The starting design was a 122-residue nanobody set against a CopG-domain DNA-binding protein from Aphanothecaceae.

The target sequence: MPNSIQMALRVPPSLFEKLKLHAQNVNVTKTEVVLSALAQYLNSTEDVPTSVKVAQLEKRVGELEVLVKGQW

The starting nanobody: QVQLVESGGGVVQAGGSLRLSCAASGSIFDYNVMAWYRQAPGNVRRLVAAIGSSTGLTNYEDSVRGRFTISRDNAENTVSLQMNSLKPEDTAIYYCNVINARLGRRVEYESWGQGTQVTVSS

Computed backbone of the complex, before any changes:
Amino acid sequence: MPNSIQMALRVPPSLFEKLKLHAQNVNVTKTEVVLSALAQYLNSTEDVPTSVKVAQLEKRVGELEVLVKGQW
Amino acid sequence: QVQLVESGGGVVQAGGSLRLSCAASGSIFDYNVMAWYRQAPGNVRRLVAAIGSSTGLTNYEDSVRGRFTISRDNAENTVSLQMNSLKPEDTAIYYCNVINARLGRRVEYESWGQGTQVTVSS
Repeated sequence: MPNSIQMALRVPPSLFEKLKLHAQNVNVTKTEVVLSALAQYLNSTEDVPTSVKVAQLEKRVGELEVLVKGQW
Repeated sequence: QVQLVESGGGVVQAGGSLRLSCAASGSIFDYNVMAWYRQAPGNVRRLVAAIGSSTGLTNYEDSVRGRFTISRDNAENTVSLQMNSLKPEDTAIYYCNVINARLGRRVEYESWGQGTQVTVSS
């Protein structure tokens, strides 16, 4: 049995551009973004890719650093 | 690019109140902090209040804590600053911004708008 099942999607160009820009911003692949979105939609937290979980943690830490150590 | 428009400033007597509003045009999906800054004449622009989009946590400059309240409209990418018990020292141009902050990366934010003037008279 394969470790994963291939699925093909056609994505509207404007949505694909948003996907590309977001993936670049958080340093993950487009596939990982799509998998994270699907996992979240289905309430399947264990299916969120590890790279996306790391990006989410980096986001939380960065947010807290601004709140605590910003130029007040 | 996101455009930020500040409003709600004006002239008020000491002890008075004002409510500032910040409207963002465009997507701020990747920005995780919304903040108010102020700049008095001859000084640098500094944080006044900030709110985190992920945690909902807030922080304030010490001199405004207990007097100012930052809040976010859940339906929109807008942020407000309720300013009570205003003092002449609060006189400044107030700006809002949105911040993309990630561990290990340089903080990024949008171009500054024109801001909104707050003048507190004795």

All three CDR loops met the target's C-terminal helix, while CDR1 and CDR3 also reached His22 and Asn25 on an earlier helix. The target's last residue, Trp72, lay against the nanobody's framework and CDR2. Numbering is sequential along each chain, without an antibody scheme. Every structure and binding outcome here was computed, and none was measured.

## Step 1: Ala50 and Arg105

With Ala50 changed to Leu and Arg105 to Ser, the modelled nanobody was seemingly a weaker binder. Leucine extended the contact with the target's Trp72 to Val66 and Leu67, but serine lost arginine's hydrogen bond to the target's Asn25 backbone. The framework also lost contacts with the target's tail, perhaps displaced by the added bulk.

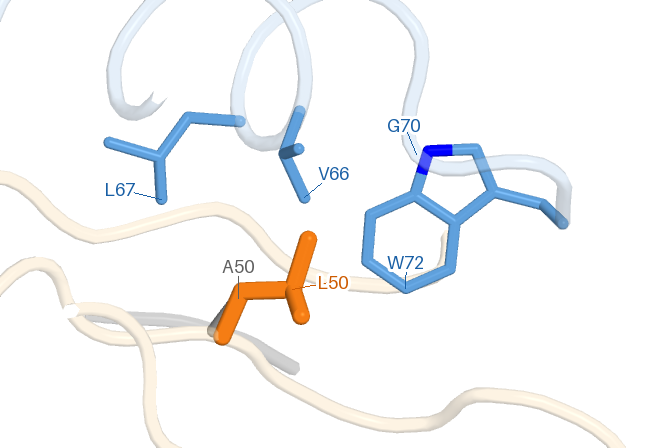
Ala50 to Leu beside Val66, Leu67 and Trp72, with the old side chain gray, the new one orange and target residues blue. Dashes in these pictures mark polar contacts in a single prediction; only those that persist from model to model count as bonds in the text.

## Step 2: Phe29 and Ala50

Replacing Phe29 with His and Ala50 with Ile brought a decline in predicted affinity. Histidine gave up phenylalanine's packing against the target's His22. Isoleucine reached the target's Leu67 as well as Trp72, but the same framework contacts with the tail disappeared, suggesting little spare room at position 50.

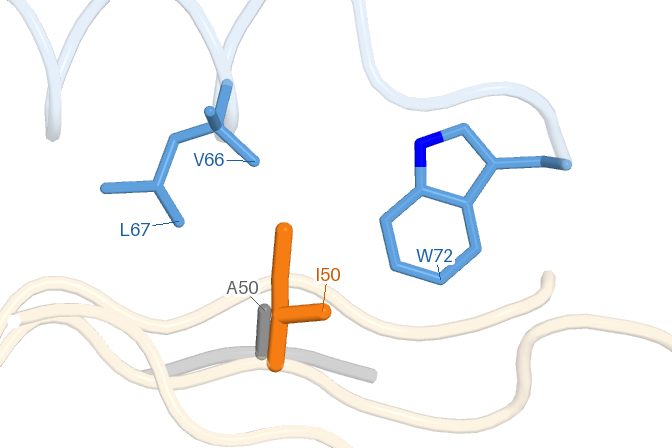
Ala50 to Ile, with the target's Val66, Leu67 and Trp72.

## Step 3: Asn59 and Arg102

When Asn59 went to Ser and Arg102 to Met, predicted binding improved. Serine kept asparagine's contacts with the target's Leu67 and Trp72. Arg102 had placed a positive charge beside the target's Lys59, whereas neutral methionine packed against both that lysine and Val26. The binder's Asp30 gained a salt bridge to Lys59, though the framework's hold on the tail loosened. Relief of repulsion was a plausible explanation, but neither replacement was tested alone. This became the working design.

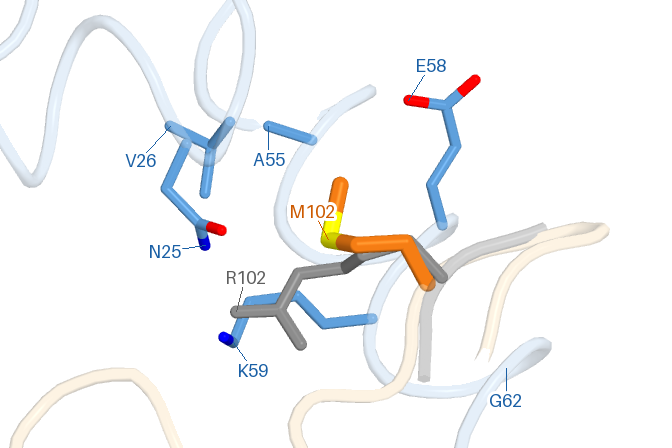
Arg102 to Met among the target's Val26, Glu58 and Lys59.

## Step 4: Asn32 and Leu57

The predicted effect of Asn32 to Asp with Leu57 to Ile was much weaker binding. No reliable pose emerged, leaving the cause uncertain. Asn32 had hydrogen-bonded to the target's Lys59 backbone, and Leu57 had only grazed Leu64 and Leu67. Aspartate cannot donate a side-chain hydrogen bond and might have been repelled by the target's Glu63.

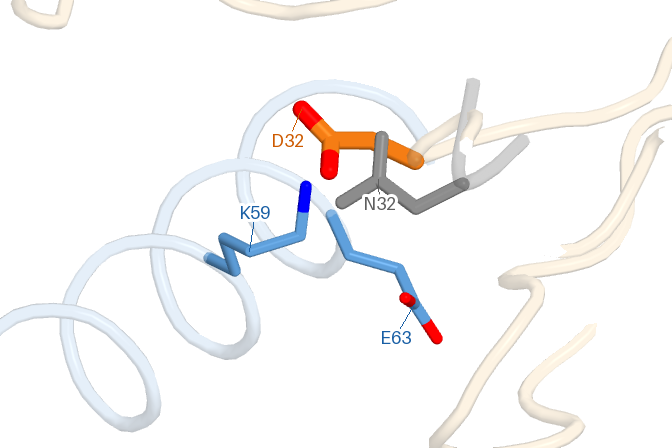
Asn32 to Asp laid onto the earlier pose, near the target's Lys59 and Glu63.

## Step 5: Gly52 and Thr58

For Gly52 to Leu and Thr58 to Leu, the model indicated impaired binding. Leu52 packed against the target's Glu63 and Leu67, which glycine had scarcely reached, while Leu58 made no lasting contact. The binder's Asp30 lost its bonds to Asn25 and Lys59, so filling space under CDR2 may have shifted CDR1.

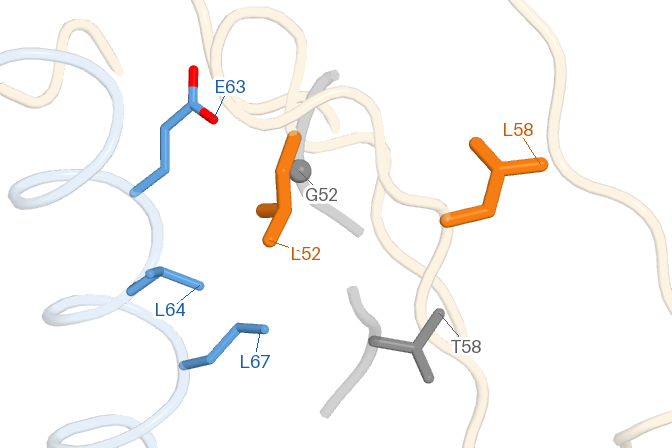
Gly52 to Leu and Thr58 to Leu, with the target's Glu63, Leu64 and Leu67.

## Step 6: Ser53 and Thr55

Changing Ser53 to Val and Thr55 to Asp was predicted to make the nanobody bind worse. Valine preserved the backbone hydrogen bond to the target's Glu63. Aspartate gained a salt bridge to the target's Arg60, but traded threonine's hydrogen bonds to Glu63 for a like-charge encounter, probably a poor exchange.

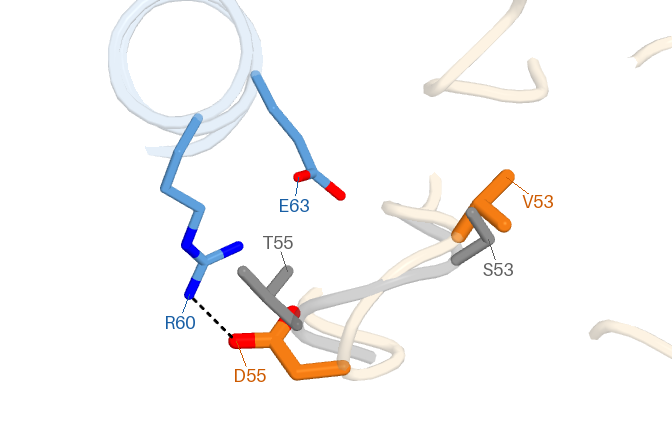
Thr55 to Asp and Ser53 to Val near the target's Arg60 and Glu63, with the old binder laid onto the new pose.

## Step 7: Leu57 and Leu103

The variant carrying Leu57 to Tyr and Leu103 to Ile appeared in the model to be a far weaker binder. It could not be placed with confidence. Leu103 had packed against the target's Glu58 and Val61 and made a backbone hydrogen bond to Glu58. Isoleucine's branching near the backbone might have disturbed this, though the bulky tyrosine could equally have been responsible.

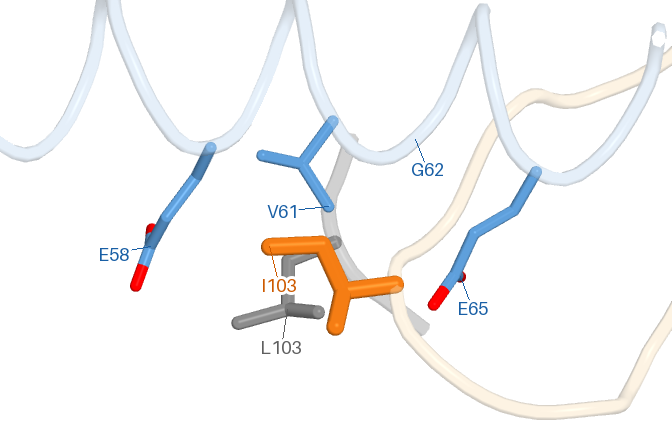
Leu103 to Ile, with the target's Glu58, Val61 and Glu65.

## Step 8: Leu103 and Arg106

Leu103 to Asn with Arg106 to Lys produced a steep fall in computed affinity. Asparagine still met the target's Glu58 and Val61, and lysine still lay against Val66, so local contacts did not explain the drop. Elsewhere, the binder's Asp30 lost its salt bridge, Met102 left the target's Val26, and Arg105 lost a hydrogen bond to Asn25.

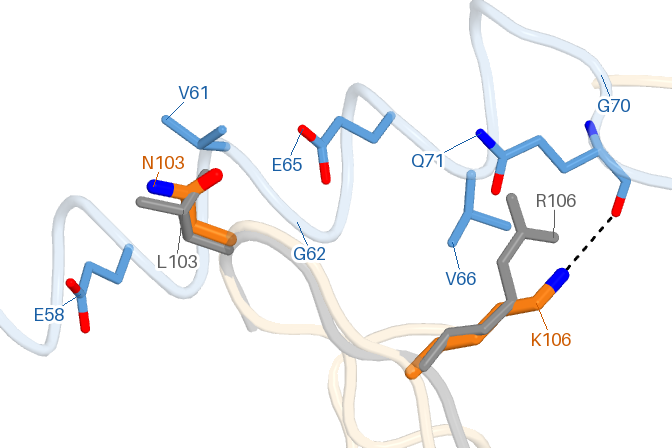
Leu103 to Asn and Arg106 to Lys, with the target's Glu58, Val61 and Val66.

## Step 9: Asp30 and Asn100

With Asp30 replaced by Ser and Asn100 by Arg, predicted binding worsened. Aspartate had linked the target's His22, Asn25 and Lys59, but the shorter, uncharged serine held only Asn25. Arginine merely brushed Asn25, to which Asn100 had hydrogen-bonded. Both replacements thus thinned the same polar network.

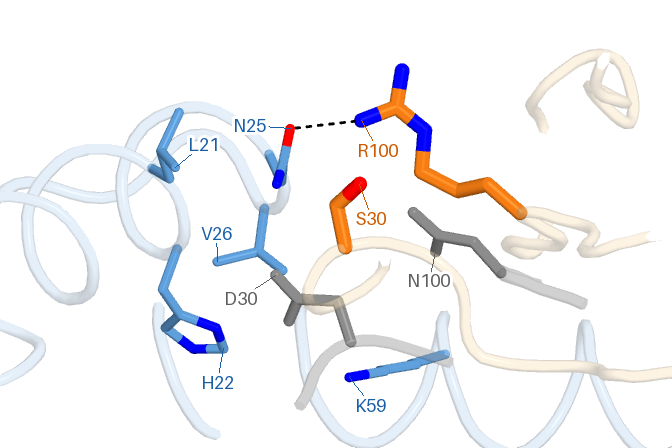
Asp30 to Ser and Asn100 to Arg, with the target's His22, Asn25 and Lys59.

## Step 10: Ser54 and Leu103

Ser54 to Ala and Leu103 to Asn together gave far weaker predicted binding. No dependable pose was found. Alanine lacked the hydroxyl that had bonded to the target's Glu63, but Asn103 had also featured in the large drop at step 8, so the serine's importance remained unclear.

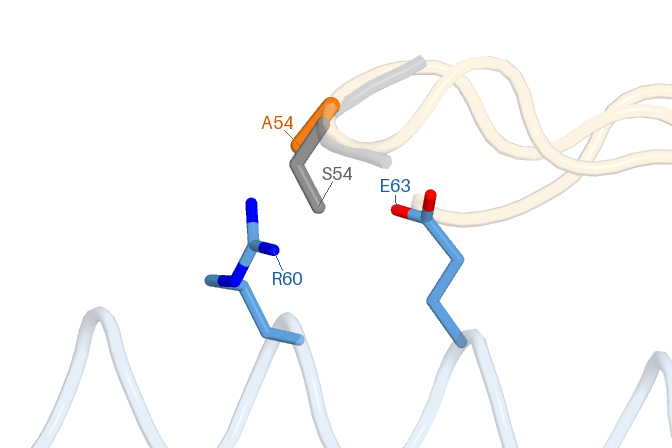
Ser54 to Ala laid onto the earlier pose, beside the target's Arg60 and Glu63.

## Step 11: Asp30 and Thr55

Modelling Asp30 to Gly with Thr55 to Gly pointed to poorer binding. Gly30 only skimmed the target's Asn25, and Gly55 lost threonine's hold on Glu63 and Leu64. The binder's Ser54 also let go of Glu63. New hydrogen bonds to that glutamate from Asn32 and Ser53 apparently did not compensate.

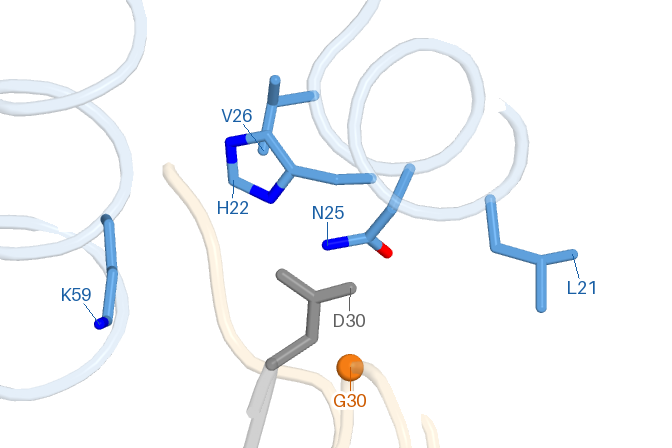
Asp30 to Gly, with the target's His22, Asn25 and Lys59.

## Step 12: Asp30 and Ala101

Asp30 to Leu and Ala101 to Trp were predicted to leave the nanobody binding much worse. The model gave no trustworthy placement. Leucine could not have reproduced aspartate's side-chain bonds. Ala101 had rested against the target's Gly62, where close approach to the helix backbone probably left no room for an indole ring.

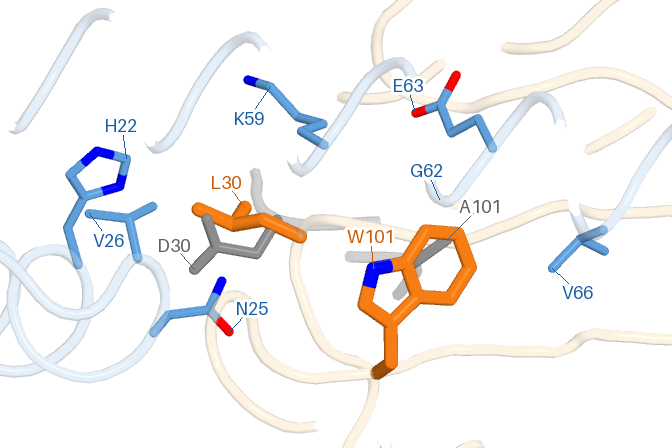
Asp30 to Leu and Ala101 to Trp, with the target's His22, Asn25, Lys59 and Gly62.

## Step 13: Val33 and Ser54

Modelled with Val33 to Ala and Ser54 to Gly, the nanobody seemed a much weaker binder. Its position on the target was uncertain. Alanine shortened a side chain that had packed against the target's Glu63 and Val66, while glycine removed a hydroxyl bonded to Glu63 and may have loosened CDR2.

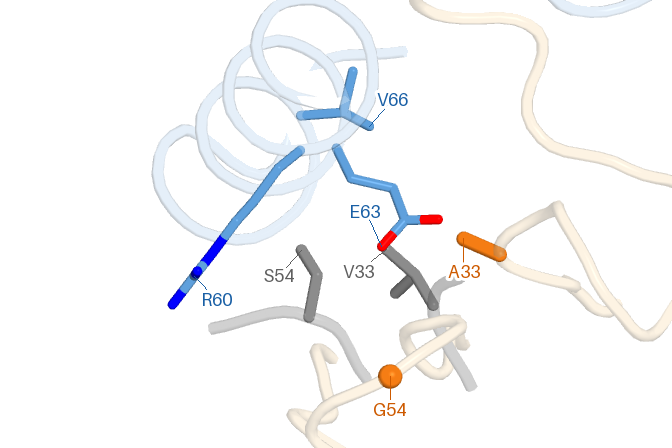
Val33 to Ala and Ser54 to Gly, with the target's Arg60, Glu63 and Val66.

## Step 14: Ser53 and Gly56

Ser53 to Glu with Gly56 to Lys left predicted affinity about level with the working design. Glutamate kept the backbone bond to the target's Glu63 and added a salt bridge to Lys59, but its closeness to Glu63's negative charge may have cancelled the benefit. Lys56 found no steady partner. Neither replacement was kept.

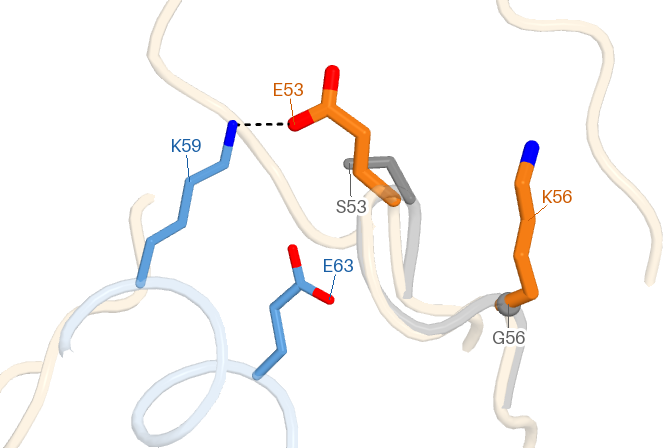
Ser53 to Glu and Gly56 to Lys, near the target's Lys59 and Glu63.

## Step 15: Val33 and Ala101

When Val33 went to Asp and Ala101 to His, computed binding worsened sharply. No convincing pose remained. Aspartate would have put negative charge where valine had packed against the target's Glu63 and Val66. Histidine, like tryptophan earlier, may have been too large for the space over Gly62.

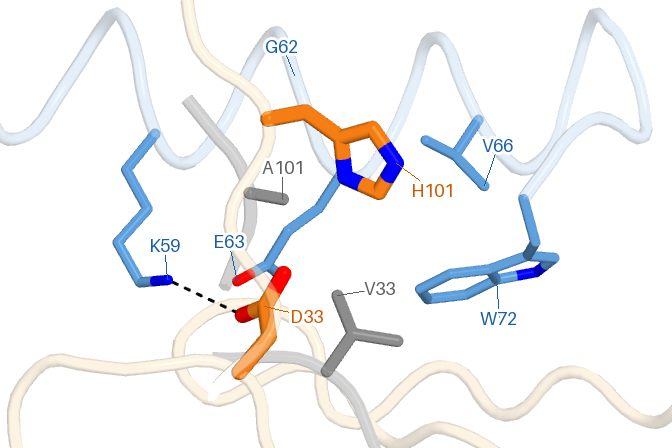
Ala101 to His and Val33 to Asp, with the target's Gly62, Glu63 and Val66.

## Step 16: Ile99 and Leu103

The predicted effect of Ile99 to Trp with Leu103 to Arg was stronger binding. Ile99 had touched the target's Val66, whereas tryptophan packed against Trp72, as the binder's Val33 now did too. Arginine kept leucine's backbone bond and its packing on the target's Glu58 and Val61, and added a salt bridge to Glu58. Its long aliphatic stem probably stood in for leucine. Either replacement could have driven the gain, which came despite Asp30 losing its bonds to Lys59. Both were kept.

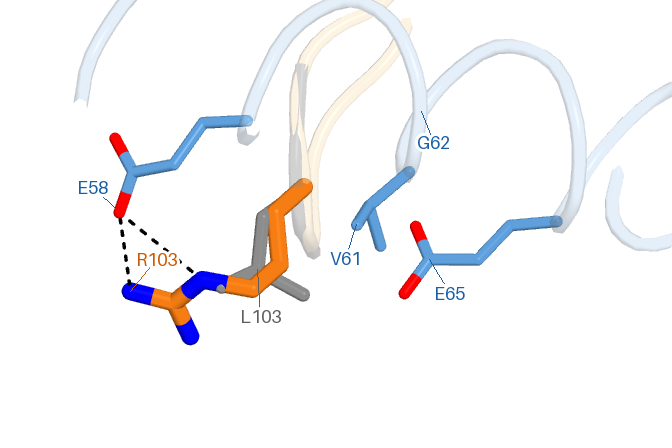
Leu103 to Arg, with the target's Glu58, Val61 and Glu65.

## The final design

The best design overall combined Asn59 to Ser, Ile99 to Trp, Arg102 to Met and Leu103 to Arg. It had a confidently modelled interface and was predicted to bind far better than the start.

Its sequence: QVQLVESGGGVVQAGGSLRLSCAASGSIFDYNVMAWYRQAPGNVRRLVAAIGSSTGLTSYEDSVRGRFTISRDNAENTVSLQMNSLKPEDTAIYYCNVWNAMRGRRVEYESWGQGTQVTVSS

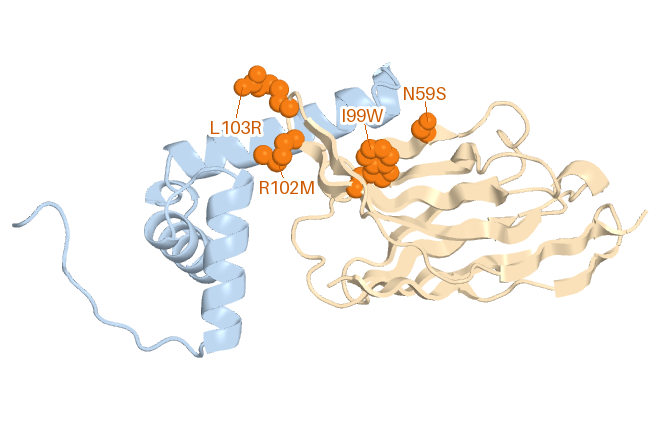
The whole final complex, with the target pale blue, the binder pale orange and side chains that differ from the start as orange spheres.

## What the target wants

Because replacements came in pairs, individual preferences remained inferences. In CDR3, the predictions favored a neutral, hydrophobic residue at 102 against the target's Val26 and Lys59, a long basic one at 103 against Glu58 and Val61, and an aromatic one at 99 against Trp72. They also favored keeping the binder's hydrogen-bonding Asp30, Asn100 and Arg105 around the target's His22 and Asn25, and Asn32, Ser54 and Thr55 around Glu63. The binder's Val33 and Leu57 supplied hydrophobic packing, and Arg106 paired with the target's Glu65.

The predictions disfavored added bulk at binder positions 50, 52 and especially 101, which faced the target's Gly62. They also weighed against removing those polar side chains, or placing like charges beside the target's Lys59 or Glu63. New salt bridges accompanied no predicted gain when the same side chain also met a like charge.